Mutations in a minibinder against lysozyme

The binder covered a largely helical surface of lysozyme, where aliphatic and aromatic side chains lay among several acidic residues and an arginine. All structures and binding effects described here came from prediction rather than measurement.

Target sequence: MGYFRNDKYYPYNDTEGFLTVGFGHKVLPNENFNNGITEIEALRLLDKDIAIAESQLSKLNLTIPKDWQDFMIIMIFQLGLSGTMKFKKMIQALRDANYTEAIKQAKDSLWYRQTPNRVNAMIAQLTNK

Starting binder, 63 residues: IDRHFLAGMVFGDHLAGAKSVVFEPDPDDPDKVRVTVTYPDGSVMIMKLSKSLARALQEFLSQ

Co-folded model of the target and the binder:
Amino acid sequence: MGYFRNDKYYPYNDTEGFLTVGFGHKVLPNENFNNGITEIEALRLLDKDIAIAESQLSKLNLTIPKDWQDFMIIMIFQLGLSGTMKFKKMIQALRDANYTEAIKQAKDSLWYRQTPNRVNAMIAQLTNK
Amino acid sequence: IDRHFLAGMVFGDHLAGAKSVVFEPDPDDPDKVRVTVTYPDGSVMIMKLSKSLARALQEFLSQ
């Protein structure tokens, strides 16, 4: 059953059981989207969620090129900061500017095995490989 | 960061089980794209998306 119908997005449970709406926005306890949201509203939620992920990336104190900043923002948006921090070898590879190793470590994961199309699309956007 | 690329990636991932996805101009709204999704059980879903989101979804699905 769709989280998208009649040109509106409706809440659904993600694979981990979190109530979600639009483009991956996890519904907070004080929010109610049961009447659906438009594409514009879904994009606004995504903008807010991406801004949060950007702020969380800054807490890792990484000096990395723009393409990898974007990769890390998307990763944090998907996994959260704590989930991303479990990728210690990948993060260390980034600190060492070893981008081949960082990609290897991103792929050596349950994350990659469960969502290979998503991670491969993220890798395809990288120029520093 | 390209938010339409992100949105297309998330949306397209949820449609990964589809048998076919067809994109065509929406006959009623020139600013929209009609997207017809056919599933293996024969069920069909029809969506009307902005051109930018439809482009992003199409790019994701062609990977």

The binder's first helix made most of the contacts, joined by its third strand and second helix. Each round mutated the parent sequence, meaning the best design so far, and only improvements were carried forward.

In round 1, with M9->D + D13->E in place, predicted binding was weaker than for the parent sequence. In the first helix, M9 had rested against target I74, R118 and M122, while D13 formed a salt bridge with R118. The variant could not be placed reliably, but a carboxylate may have suited the methionine's partly hydrophobic site poorly.

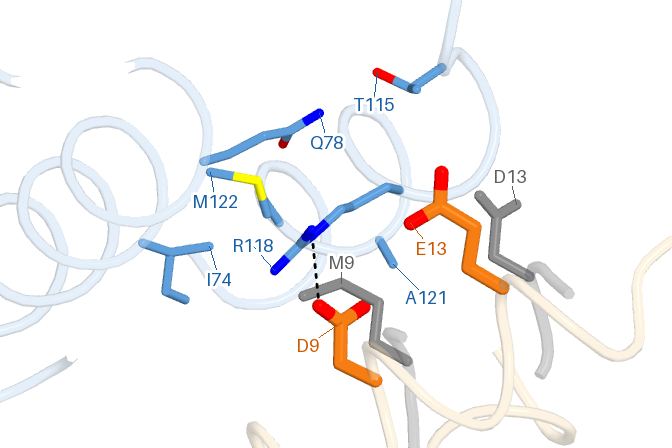
M9->D + D13->E near target I74, R118 and M122, with old side chains gray, new ones orange and target residues blue. The close-ups each come from a single predicted structure, whose polar contacts are dashed; the description keeps to bonds found in a majority of the models.

Round 2 evaluated A7->R + M47->F, and the result was a tighter predicted binder. In the first helix, R7 exchanged alanine's contact with target F23 for contact with L43 and a salt bridge to D47. On the third strand, F47 met target F4, as methionine had. This round alone could not apportion the gain, and both mutations entered the parent sequence.

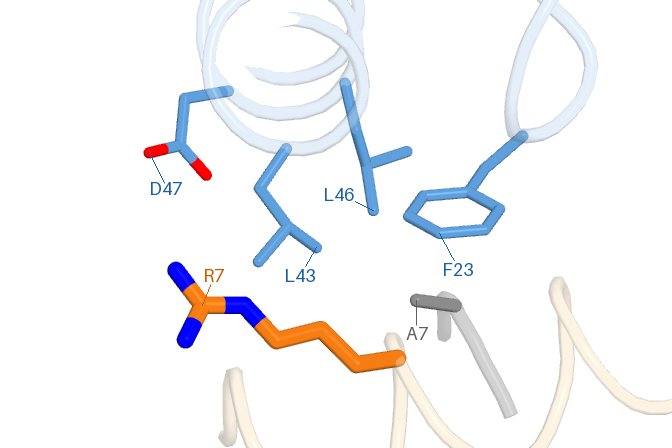
A7->R beside target F23, L43 and D47.

In round 3, with F5->Y + R7->M, modelled binding went down. In the first helix, Y5 kept target Q125 but lost A121, and M7 gave up the salt bridge while lying against target L43, L46 and I50. The binder also shifted, obscuring each mutation's share.

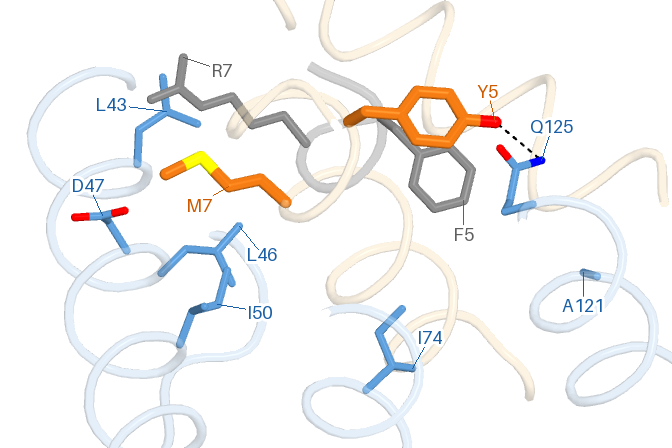
F5->Y + R7->M among target L43, L46, I50, A121 and Q125.

In round 4, the computed effect of V10->D + K48->E was strongly negative. Binder V10 had contacted target F23 and L46, while K48 on the third strand only grazed target F4, D7 and E39. No dependable structure emerged, but burying one acid and placing another near target acids could both have been costly.

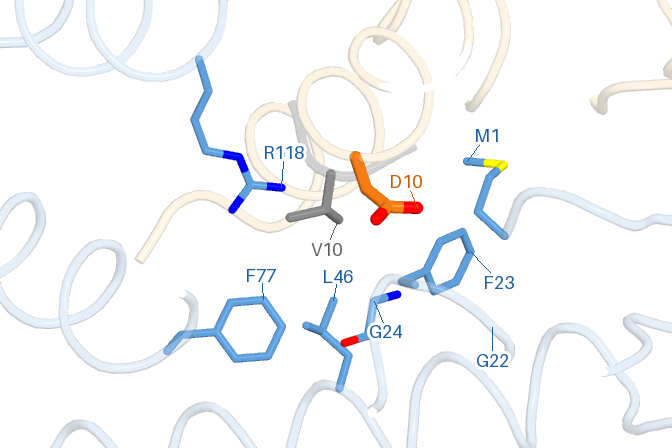
V10->D near target F23 and L46.

With D13->P + F47->I in round 5, predicted binding was far weaker. The replaced residues had paired with target R118 and F4, and the new contacts were uncertain. Proline cannot form a salt bridge and may have distorted the first helix, while isoleucine removed an aromatic ring.

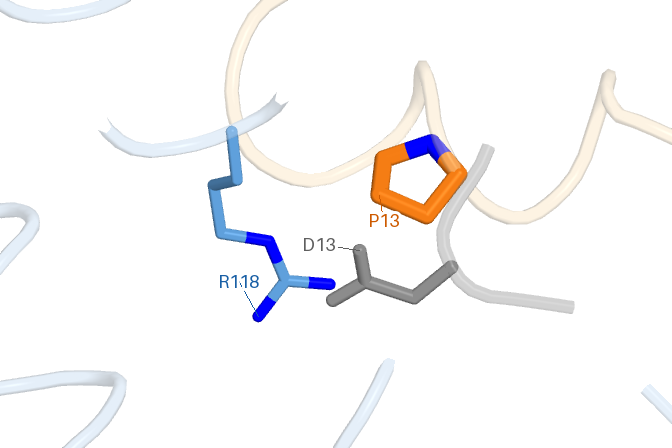
D13->P beside target R118.

Round 6 tested F5->I + K48->G, giving a much looser binder in the prediction. Binder F5 had touched target A121 and Q125, whereas K48 made little contact. The variant's placement was unresolved, so contacts could not explain the loss, although glycine may have destabilized the strand.

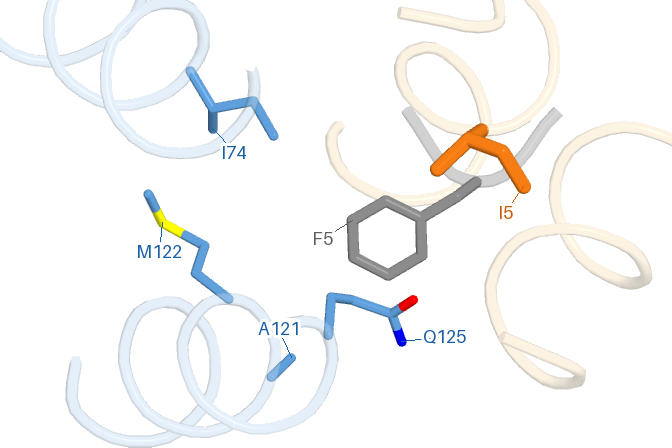
F5->I near target I74, A121 and Q125.

With R7->A in round 7, expected binding went up. Alanine gave up the salt bridge to target D47 and regained F23, while binder L6 picked up target F77. A small side chain may have let the helix seat better. This new parent sequence differed from the start only by M47->F, isolating that mutation as favorable, perhaps through ring contact with target F4.

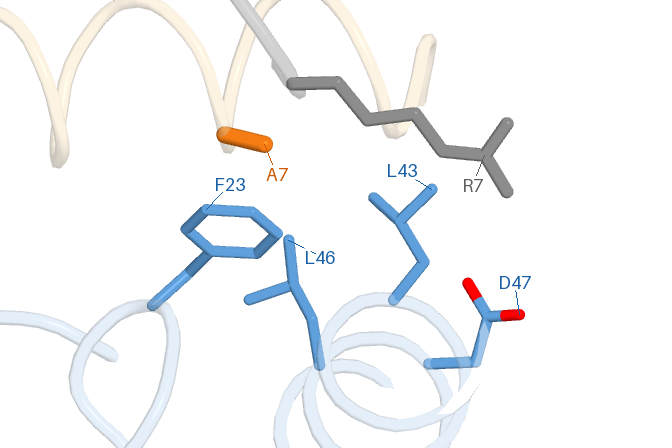
R7->A beside target F23, L43 and D47.

In round 8, the predicted effect of K48->R + F60->Y was strongly positive. R48 added a salt bridge to the contact lysine had made with target D7. In the second helix, Y60 kept phenylalanine's contacts with target N117, R118 and A121 and added a hydrogen bond to the R118 backbone. Adding polar bonds while preserving packing plausibly explained the gain, and both mutations were carried forward.

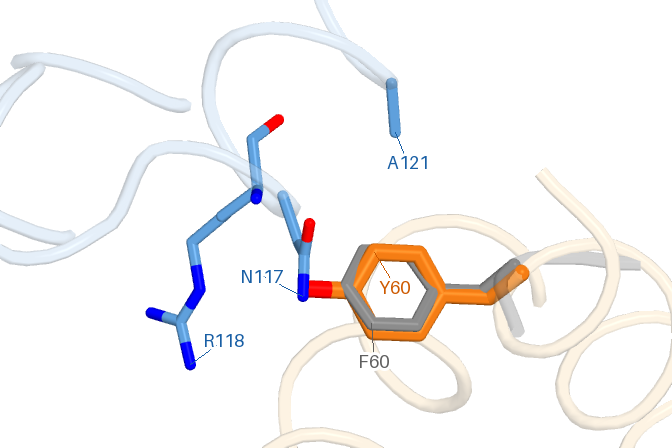
F60->Y beside target N117, R118 and A121.

With F5->V + R48->K in round 9, computed binding was about the same as for the parent sequence, which was retained. V5 lost steady contact with target I74, A121 and Q125, and K48 touched target D7 without a salt bridge. Tolerance of these losses hinted that Y60 mattered more in round 8, though no variant isolated it.

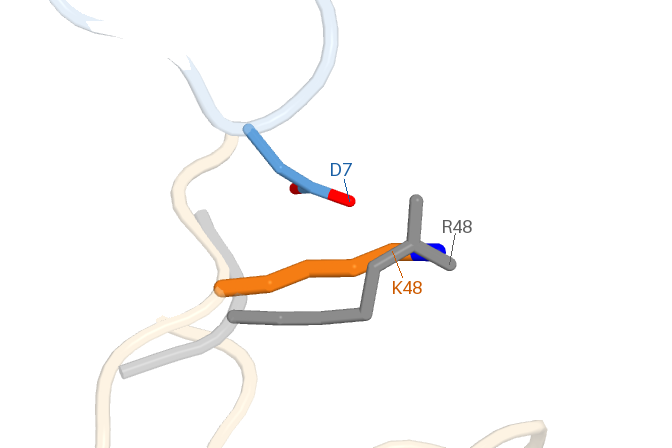
R48->K beside target D7.

Round 10 evaluated H14->Y + S50->E, yielding a looser predicted binder. In the first helix, H14 had touched target Y3 and hydrogen-bonded to Y12, but the larger tyrosine moved to target M1 and G2. On the third strand, E50 kept the backbone hydrogen bond to target E39 but lost serine's additional one, and brought like charges together. Either change could have hurt.

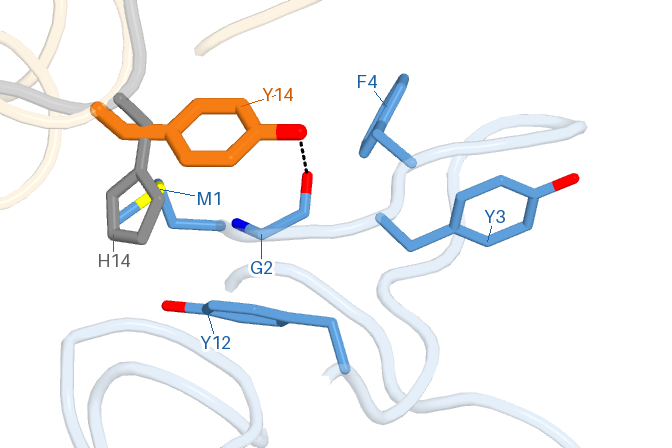
H14->Y among target M1, G2, Y3 and Y12.

In round 11, with H14->L + M45->E, modelled binding stayed roughly level. L14 still touched target Y12 but lost the hydrogen bond and the Y3 contact. On the third strand, where M45 had only brushed target F4, E45 hydrogen-bonded to the target's M1 backbone. The effects may have been small or offsetting, and neither mutation was kept.

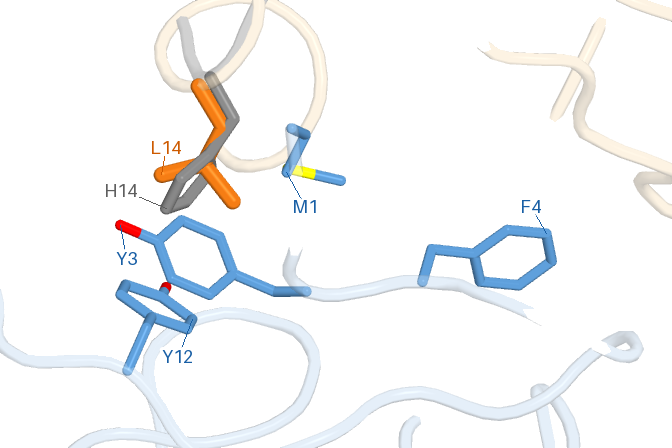
H14->L near target Y3 and Y12.

In round 12, the predicted effect of S50->H was about neutral, so serine stayed. Histidine retained only the backbone hydrogen bond to target E39, suggesting that serine's additional bond contributed little.

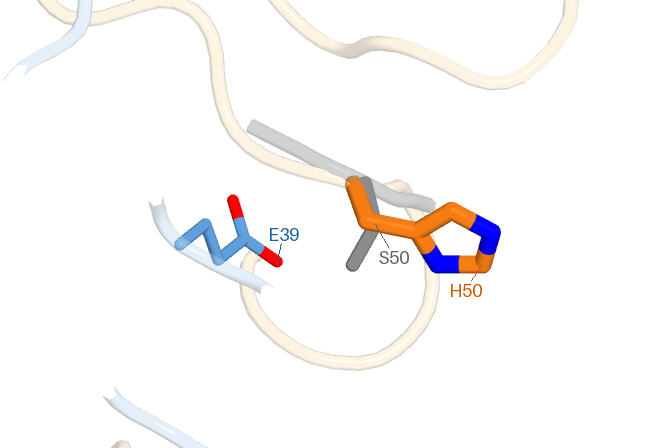
S50->H beside target E39.

With A7->K in round 13, expected binding was far weaker. Lysine contacted target L46 instead of F23, and the binder shifted, separating its L6 from target F77 and its Y60 from target N117. As with arginine, a long side chain here seemed to disturb the helix's fit.

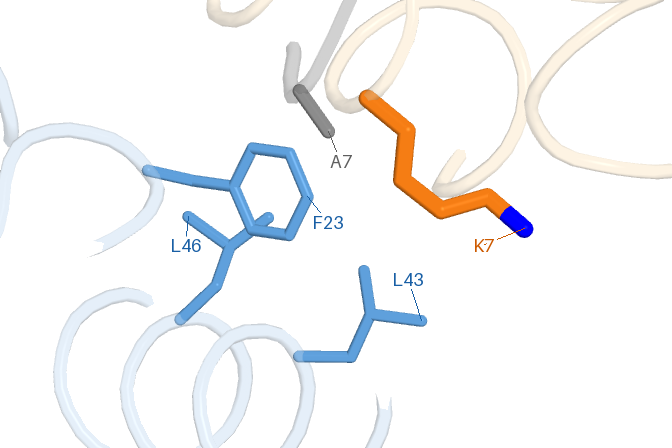
A7->K near target F23, L43 and L46.

Round 14 tested A7->L + R48->N, and the computed result was a much looser binder. L7 kept target F23 and added L43 and L46, but N48 lost the salt bridge to target D7, and binder Y60 lost its hydrogen bond. Bulk at position 7 may again have interfered, although it was not isolated here.

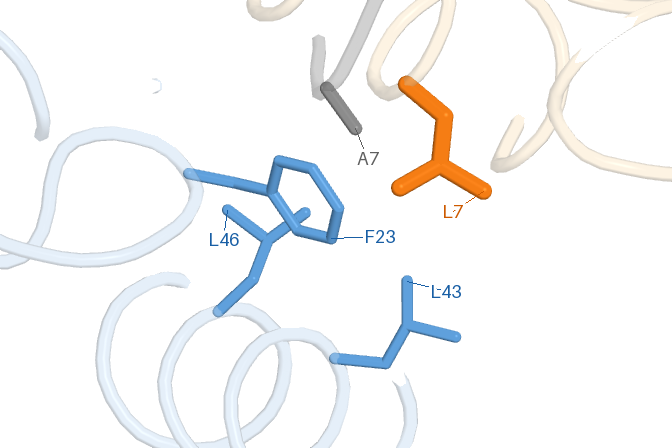
A7->L among target F23, L43 and L46.

In round 15, with F11->S + Q63->D, predicted binding fell sharply. In the first helix, S11 lost the ring's contact with target Y9 and only skimmed F23. At the binder's end, Q63 had hydrogen-bonded to the backbone of target N117 and A121, whereas the shorter aspartate made no lasting contact. Either loss may have contributed.

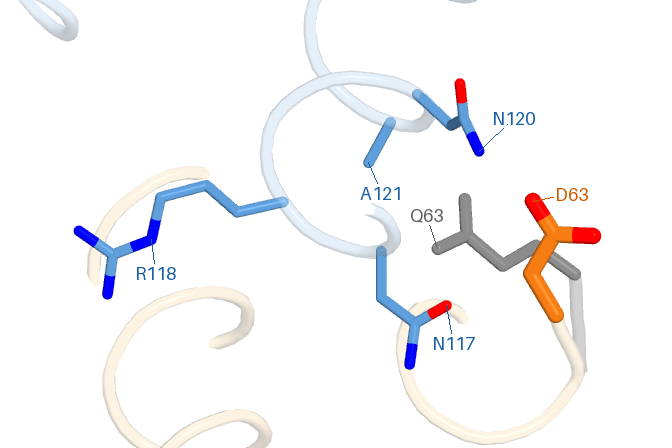
Q63->D near target N117 and A121.

In round 16, the modelled effect of F5->L + D13->W was strongly negative. L5 lost phenylalanine's contacts, and W13 lay against target I74, Q78 and R118 without a salt bridge. Since valine had been tolerated at position 5, the lost charge or added bulk at 13 seemed the likelier cause.

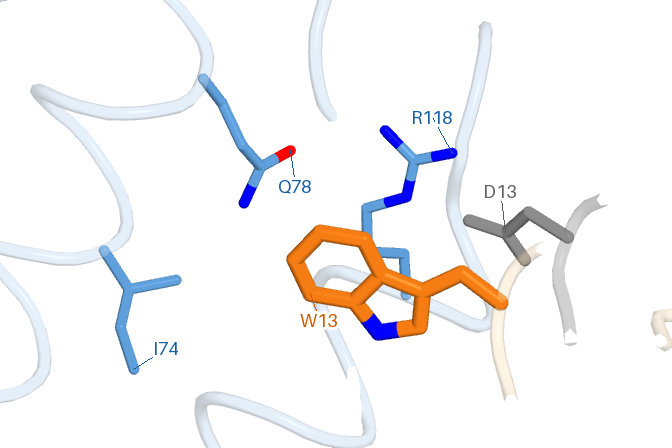
D13->W among target I74, Q78 and R118.

The best design came from round 8, carried M47->F + K48->R + F60->Y, and was predicted to bind far better than the start.

Final sequence: IDRHFLAGMVFGDHLAGAKSVVFEPDPDDPDKVRVTVTYPDGSVMIFRLSKSLARALQEYLSQ

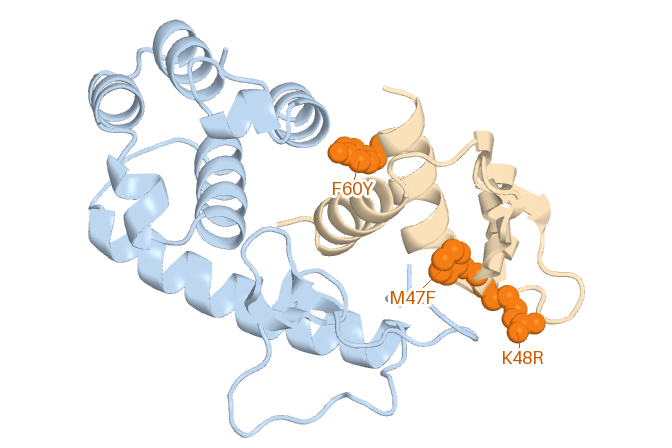
The final complex, with the target pale blue, the binder pale orange and side chains differing from the start as orange spheres.

Overall, the predictions favored a hydrophobic face on the binder's first helix, with L6 against target L46, I50, I74 and F77, M9 against target R118 and M122, and A7 and V10 against target F23. The clearest preferences were for small alanine at binder position 7 and phenylalanine at 47, facing target F4. Binder R48 and Y60 were favored as a pair, bonding to target D7 and the R118 backbone. The best design also kept aromatic F11, acidic D13 and hydrogen-bonding Q63, though these were changed only alongside other positions. Binder positions 5, 14 and 50 tolerated some substitutions.

The predictions disfavored long side chains at binder position 7, even when they made new contacts. With less certainty, because the mutations came in pairs, they also argued against acids at 9 or 10, proline or tryptophan at 13, and loss of the positive charge at 48.